# A helical minibinder against a flavin reductase family protein

An arginine in a surface loop is the landmark of this site on a flavin reductase family protein from Chloroflexota. Both helices of the 74-residue starting minibinder met its side chain.

Target sequence: MTSDSPAIDPRHFRDVAGSFATGVTVVTTHDDEHGPHGMTANAVSSLSLDPTLFLVCVEIHAGSFEAMERAGGFAVNMLAADQEDVSRFFAQRNDPDDPMGSHGWTMSDGGSPLLDGALAWVDCRTHSVLDGGDHKIFVGEVTGCEVARPDADPLLFFRGRYRAIVAEAE

Starting binder: MSPEELQREFYSILHDAKNLIYAIEDWYEDAKEAIKSGDPEAYKKLFAHFAMLVKSSENIIAAFESLVEKVEQQ

Folding the sequences together gives this model.
Amino acid sequence: MTSDSPAIDPRHFRDVAGSFATGVTVVTTHDDEHGPHGMTANAVSSLSLDPTLFLVCVEIHAGSFEAMERAGGFAVNMLAADQEDVSRFFAQRNDPDDPMGSHGWTMSDGGSPLLDGALAWVDCRTHSVLDGGDHKIFVGEVTGCEVARPDADPLLFFRGRYRAIVAEAE
Amino acid sequence: MSPEELQREFYSILHDAKNLIYAIEDWYEDAKEAIKSGDPEAYKKLFAHFAMLVKSSENIIAAFESLVEKVEQQ
Repeated sequence: MTSDSPAIDPRHFRDVAGSFATGVTVVTTHDDEHGPHGMTANAVSSLSLDPTLFLVCVEIHAGSFEAMERAGGFAVNMLAADQEDVSRFFAQRNDPDDPMGSHGWTMSDGGSPLLDGALAWVDCRTHSVLDGGDHKIFVGEVTGCEVARPDADPLLFFRGRYRAIVAEAE
Repeated sequence: MSPEELQREFYSILHDAKNLIYAIEDWYEDAKEAIKSGDPEAYKKLFAHFAMLVKSSENIIAAFESLVEKVEQQ
């Protein structure tokens, strides 16, 4: 068995992986010493129904990585179609003295921020953290969840661009 | 500041700079679409989005300046 297949080009792989359309989330954390933190993420998945688990992949060099480790818990805020501005805000480095900007939130029972206007949210206590190359996988045990806006369309992401659900043809 | 801490902070700044580059590319594509549409609401979204990118760049610069100050104080 012979192959001329060298290591996969990361740019090519990223382009291919972007063909898997996703929703968009903001993952939020809080601790008393540093306050709230949020990061836009689409590398997330439900994982288990028994126990109820959800996972988030976080790049080890992101500022969010340290916030996630310190907090010991997090919420996954699934964004609605009208929250593209929320997604763009949390995808960028923000002022450390104003990490949530103008975006409203309330504290969950588990101690993580829940963003106003989110389509749905999943509140987690960190269950385990697994190696994933240049990322780590934060596995959260779900301690609460809600579909806050059942009639709203999701914000979608496909091939590096925000997308919307197309209305059904009549 | 240890060499490991310094490297970690530089990588964090590089990570944010990389994300800013991608966001500017996305903004450019949105700008082309907005021009074609002529929709005033699309122009408002372009301005709001760009203002966020300018703020992000200012925050990245501030982080780098802070890191340089820490190195110079050693």

All structures and outcomes here are computed predictions, and experiments might tell a different story. Each step was made on the running best and compared with it. Mutated residues are always the binder's, and the partners they touch are the target's.

## The Arg93 loop and the Glu59 patch

The first step was Asp16Glu, in helix 1, where the aspartate lay against Arg93 and formed a salt bridge with it. The mutation was predicted to impair binding severely. No reliable bound arrangement emerged, and since the charge was unchanged, side-chain length was the likely problem.

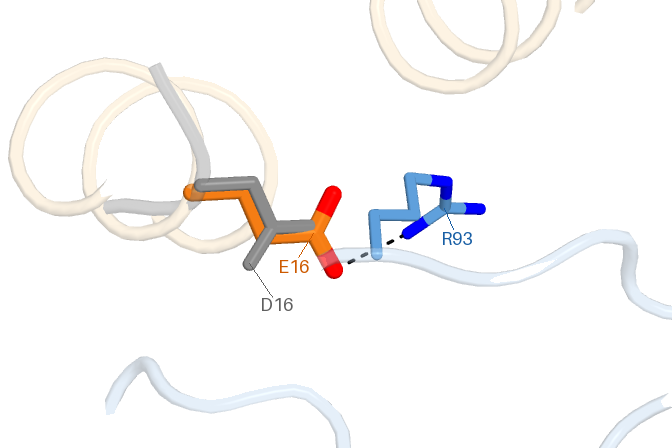
Asp16Glu beside target Arg93, with the old side chain gray, the new one orange and target residues blue. Here and below, any dashes link polar atoms that lie close in one sampled model; the text follows the consensus of the predictions, so the two can differ.

Next came Lys18Asp, Tyr28Lys and Lys36Glu in helix 1, with Ala51Gln in helix 2. Only Lys18 had a steady partner, pairing with Glu59. The set was predicted to be neutral and was not kept. None of the new residues held a contact, though binder Ser12 gained a hydrogen bond to the His61 backbone. The Lys18 bridge seemed dispensable in this combination.

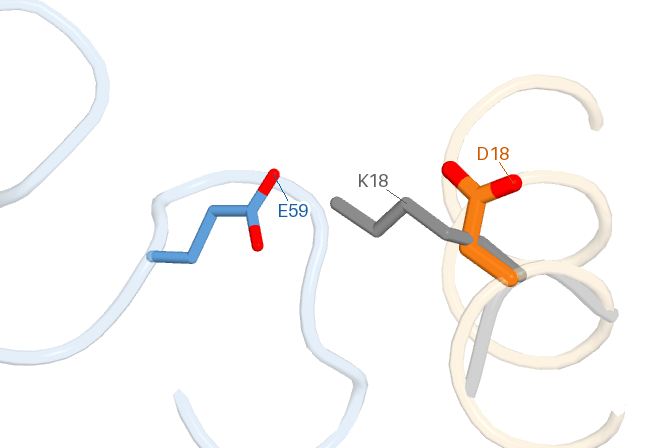
Lys18Asp near target Glu59.

Step 3 combined Ser12Ile, His15Leu, Leu20Lys and Ala23Leu in helix 1. His15 had hydrogen-bonded to Glu59 and rested against it, His61 and Ala62. Ser12 grazed His61, Gly63 and Arg93, while Leu20 and Ala23 brushed Gln92. This variant came out behind in the prediction. Ile12 settled on Gly63, Lys20 and Leu23 engaged Gln92, and binder Asn19 bonded to the Ala91 backbone. Leu15 kept the packing, but Glu59 lost both its hydrogen bond and its bridge to binder Lys18, which may have outweighed the gains.

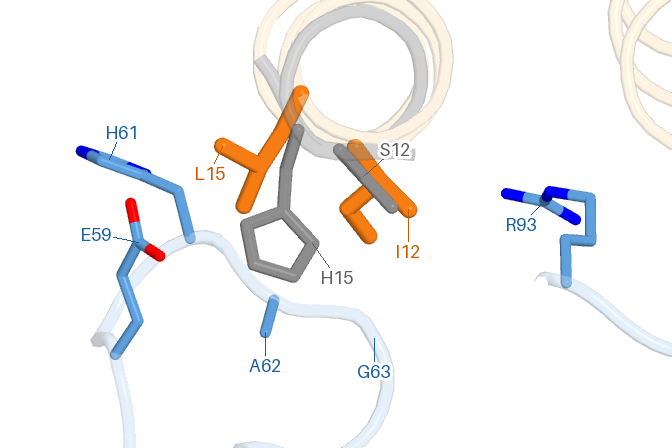
His15Leu and Ser12Ile with target Glu59, His61, Ala62, Gly63 and Arg93.

## Around Arg14, Arg161 and Arg88

Tyr22Leu removed a helix 1 ring that lay on Arg14 and hydrogen-bonded to it. The predicted effect was neutral, and the running best stood. Leucine hardly reached Arg14, so the tyrosine's contacts probably contributed little.

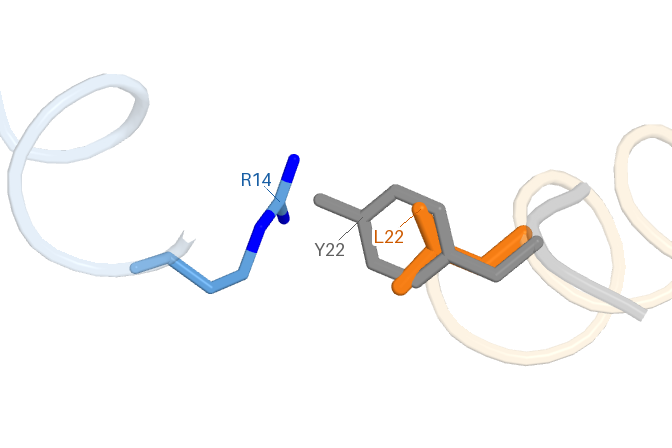
Tyr22Leu beside target Arg14.

Glu29Tyr, farther along helix 1, replaced an acid that only skimmed Arg161. It was predicted to be deleterious. Tyrosine made equally little contact, so the cause was unclear, although losing a negative charge near an arginine could have mattered.

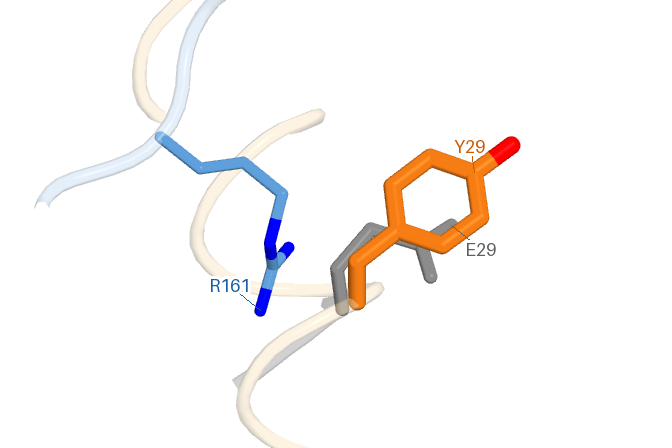
Glu29Tyr near target Arg161.

Step 6 joined Leu20Ile, Glu29Ile and Asp30Glu with Met52Phe in helix 2. Leu20 and Glu29 were marginal contacts, Asp30 bridged Arg88 and Arg161, and Met52 lay against Asp85 and Arg88. Together they were predicted to impair binding. Ile20 stayed marginal, Ile29 rested on Arg161, and Phe52 covered Arg88, Phe89 and Gln92. Glu30 kept only the Arg88 bridge and came close to the like-charged Glu84, while binder Ser56 lost its hydrogen bond to Gln92. Either could have been costly.

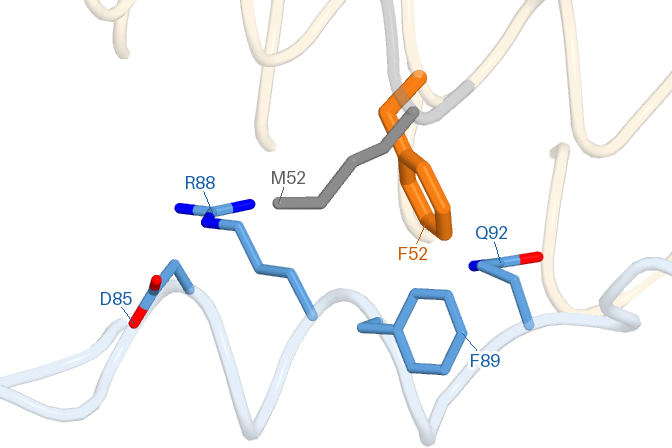
Met52Phe among target Asp85, Arg88, Phe89 and Gln92.

## Gln92 and its neighbors

Arg8Ala, Ser12Asp, Ser56Pro and Asn59Gln spanned both helices. Arg8 had paired with Glu66, Ser12 was peripheral, and Ser56 hydrogen-bonded to Gln92. Asn59 bonded to the Arg93 backbone and lay along Arg93, Asn94 and Asp95. The variant came out far behind in the prediction. It had no dependable placement on the target. A proline within helix 2 was a plausible culprit, but the other mutations were not cleared.

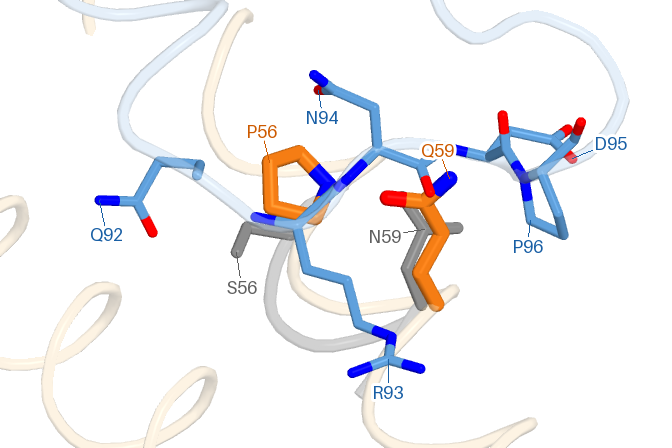
Asn59Gln and Ser56Pro, laid onto the earlier design's pose, with target Gln92, Arg93, Asn94, Asp95 and Pro96.

Ala23Gly took a methyl group from helix 1, where it just reached Gln92. This was predicted to improve binding and became the running best. Glycine remained a faint contact, while binder His49 lost its hydrogen bond to Arg88 and binder Met52 left Asp85. The contacts did not explain the gain, though the extra room may have let the helices settle differently.

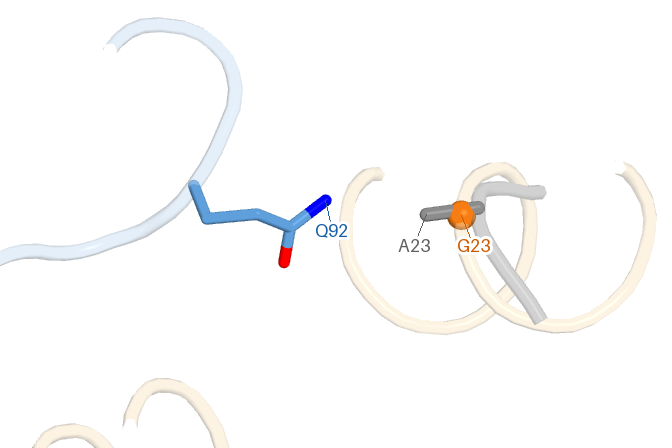
Ala23Gly beside target Gln92.

Met52Leu followed, with the methionine now resting on Arg88 and Phe89. It came out ahead in the prediction and was carried forward. Leucine kept the same partners. Being less flexible, it perhaps fitted the aromatic ring and the arginine's nonpolar stem at a lower cost in mobility.

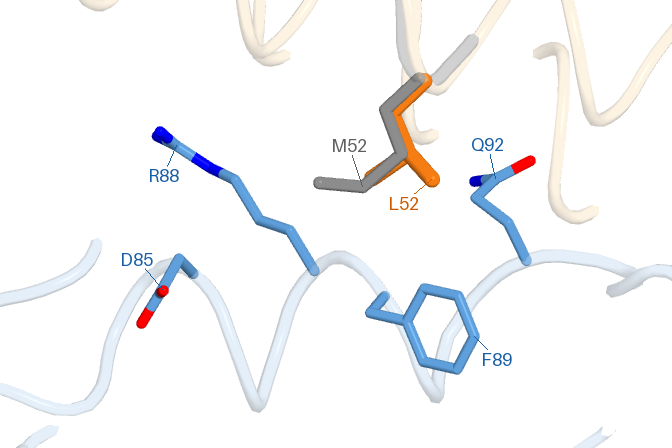
Met52Leu with target Asp85, Arg88, Phe89 and Gln92.

Step 10 applied Asp16Glu to this newer running best, where Asp16 still lay against Arg93 and paired with it. The mutation was predicted to be deleterious. This time the glutamate kept both packing and salt bridge, so the contacts gave no explanation, but the shorter acid presumably offered better geometry.

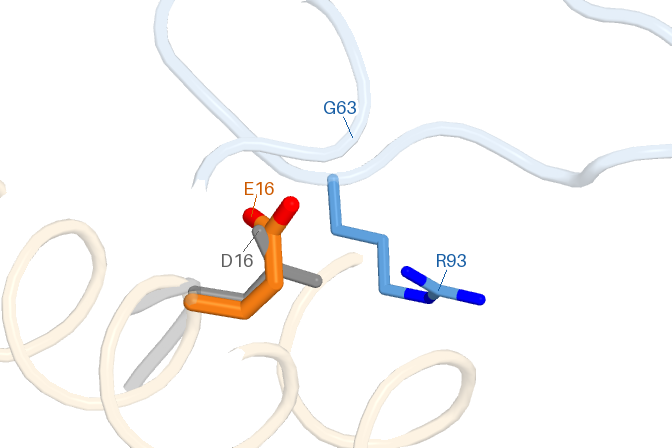
Asp16Glu with target Gly63 and Arg93.

Glu25Arg and Glu33Lys then arrived with Leu52Thr and Ser56Pro. The helix 1 glutamates had grazed target Arg11 and Arg161, respectively. Leu52 sat on Arg88 and Phe89, and Ser56 bonded to Gln92 and the Arg93 backbone. Binding was predicted to be greatly impaired. Arg25 found no steady partner, Lys33 put positive charge near Arg161, Thr52 lost Phe89, and Pro56 made neither hydrogen bond. Binder Leu53 and Ile60 also came off Gln92 and Arg93, consistent with a disturbed helix 2, although repulsion may have contributed.

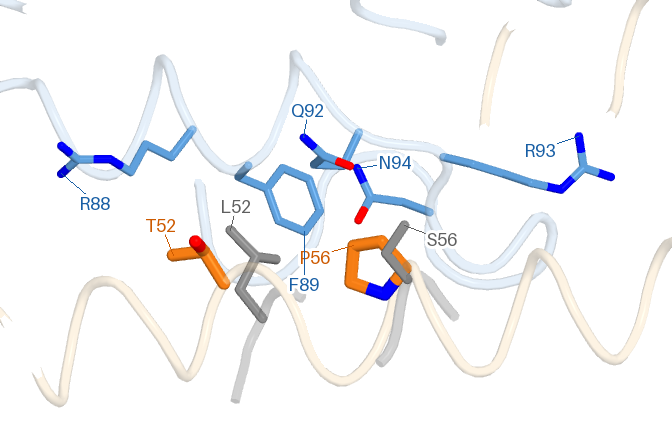
Ser56Pro and Leu52Thr with target Arg88, Phe89, Gln92, Arg93 and Asn94.

## The rim of the interface

Step 12 brought Ser12Ile, Tyr22Asp and Trp27Leu in helix 1, and His49Phe in helix 2. Ser12 was still peripheral, Tyr22 lay on Arg14, Trp27 had no steady partner, and His49 rested on Arg88. The combination was predicted to be beneficial, and all four were kept. Asp22 formed a salt bridge with Arg14, while the other three left their contacts much as before. Elsewhere in the binder, Lys45 paired with Glu84, Leu52 reached Gln92, and Asp26 lost a backbone hydrogen bond with Arg161. The new charge pairs were an attractive explanation, but no mutation could be credited alone.

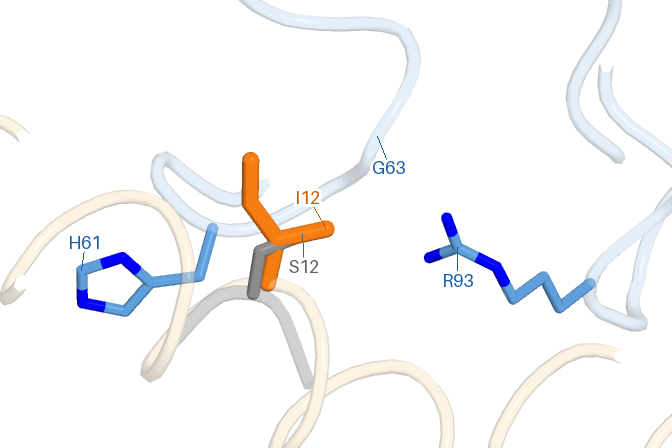
Ser12Ile near target His61, Gly63 and Arg93.

His15Ser shrank the residue that bonded to Glu59 and lay against it, His61 and Ala62. The variant came out level in the prediction and was not adopted. Serine retained the hydrogen bond but packed only on His61. Taken with the earlier leucine, this hinted that the bond mattered more than bulk.

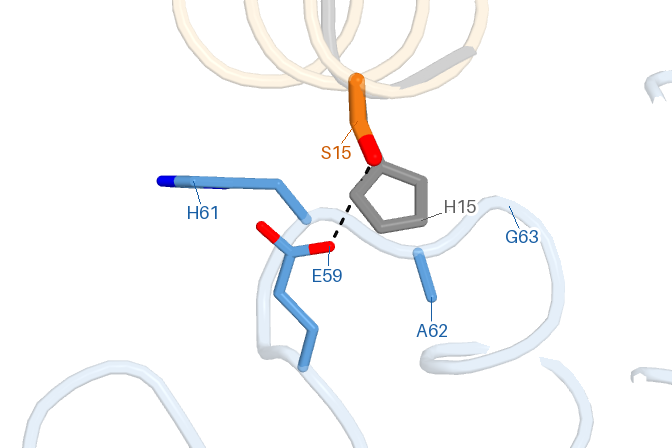
His15Ser with target Glu59, His61, Ala62 and Gly63.

Ala63Ile enlarged a helix 2 residue at the fringe of Arg93. It was predicted to be neutral, leaving the running best in place. Isoleucine packed on Arg93 and binder Ser56 bonded to that residue's backbone, but binder Asn59 stopped packing there, so the changes may have cancelled.

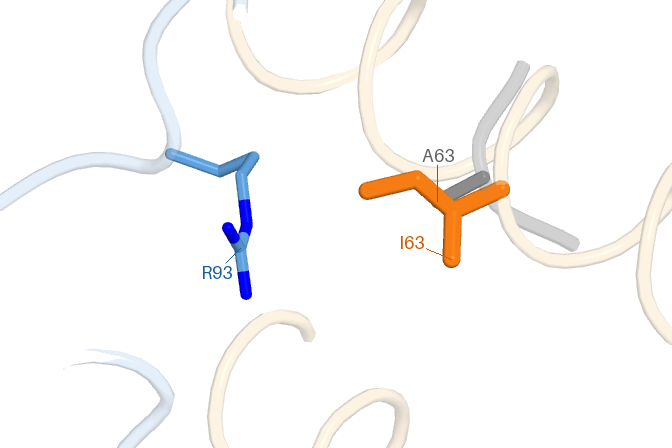
Ala63Ile beside target Arg93.

## The surface from Arg88 to Arg93

Step 15 comprised Gly23Ala, Asp26Gln, Tyr43Leu and Leu52Met. Gly23 had skimmed Gln92, and Asp26 lightly touched Arg88, Gly160 and Arg161. Tyr43, in helix 2, had no steady partner, while Leu52 covered Arg88, Phe89 and Gln92. The set came out behind in the prediction. Gln26 hydrogen-bonded to Arg88 and binder Glu25 paired with Arg11, but Met52 fell short of Gln92. Undoing the earlier gains at 23 and 52 probably contributed.

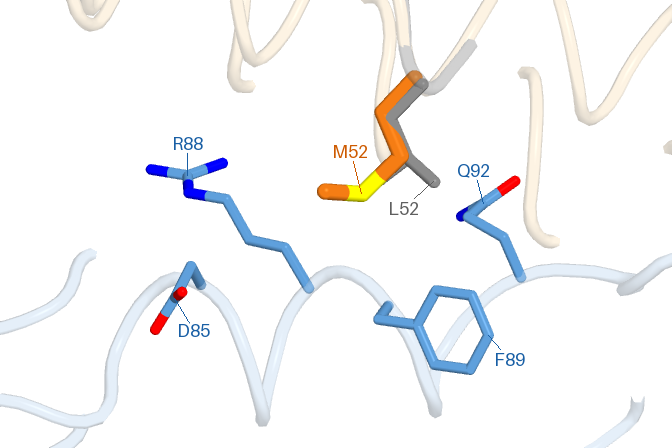
Leu52Met with target Asp85, Arg88, Phe89 and Gln92.

Leu52Gln put an amide where leucine spanned Arg88, Phe89 and Gln92. It was predicted to impair binding. Glutamine bonded to the Arg88 backbone and packed on Arg88 and Phe89, but lost Gln92. The new bond apparently did not repay placing a polar group against this partly nonpolar surface.

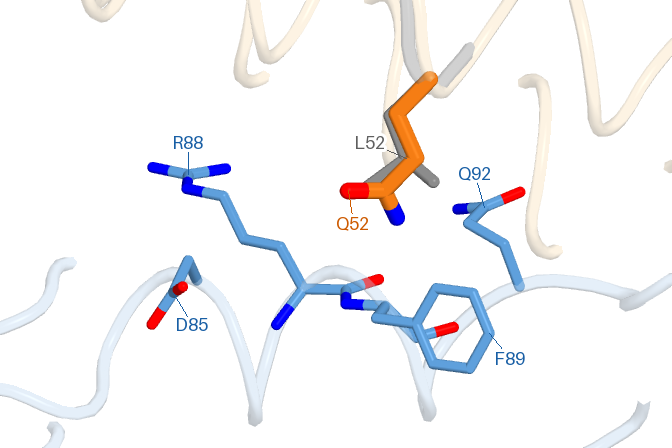
Leu52Gln among target Asp85, Arg88, Phe89 and Gln92.

Asp16Asn removed the charge from the side chain that lay on Arg93 and paired with it. The prediction was that this was deleterious. Asparagine still packed there, but the salt bridge vanished. Binder Ile12 settled on Gly63, while binder Asn59 and Ile60 let go of Arg93. The aspartate may have held the arginine in position for helix 2.

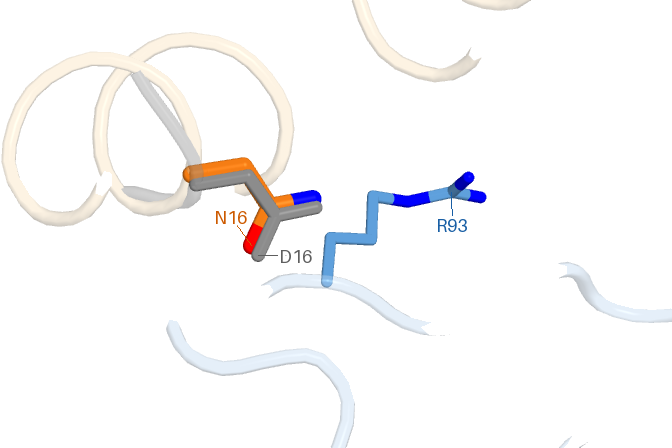
Asp16Asn beside target Arg93.

## What the target wants

The overall best came from step 12 and carried Ser12Ile, Tyr22Asp, Ala23Gly, Trp27Leu, His49Phe and Met52Leu. It came out far ahead of the start in the prediction, with a confidently modelled interface.

Final binder: MSPEELQREFYIILHDAKNLIDGIEDLYEDAKEAIKSGDPEAYKKLFAFFALLVKSSENIIAAFESLVEKVEQQ

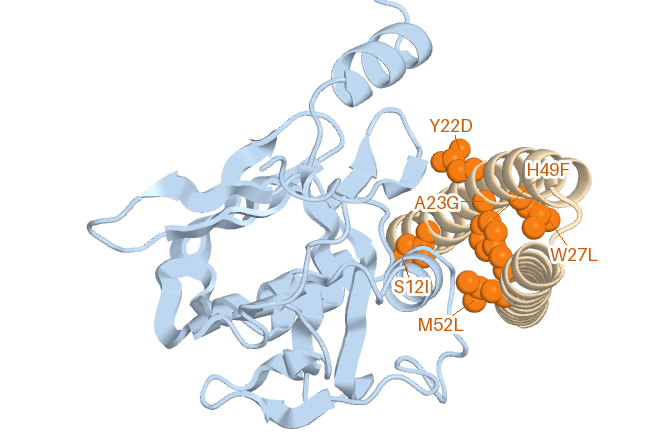
The final complex, with the target pale blue, the binder pale orange and side chains that differ from the start as orange spheres.

The predictions favored a binder built around target Arg93, with aspartate at binder position 16 and Asn59 and Ile60 alongside. At position 52 they favored leucine against Arg88, Phe89 and Gln92, over methionine or glutamine. Near target Gln92, the favored design had glycine at 23 and a hydrogen-bonding serine at 56. Position 15 accepted histidine or serine, both able to bond to target Glu59.

Complementary charges lined the rest, though their individual worth was not isolated: binder Asp22 met Arg14, Asp30 met Arg88 and Arg161, Arg8 met Glu66, and Lys45 met Glu84.

The predictions argued against lengthening or neutralizing Asp16 and against tyrosine at 29. On evidence from combined mutations only, they also discouraged proline at 56, glutamate at 30 and positive charge near target Arg161.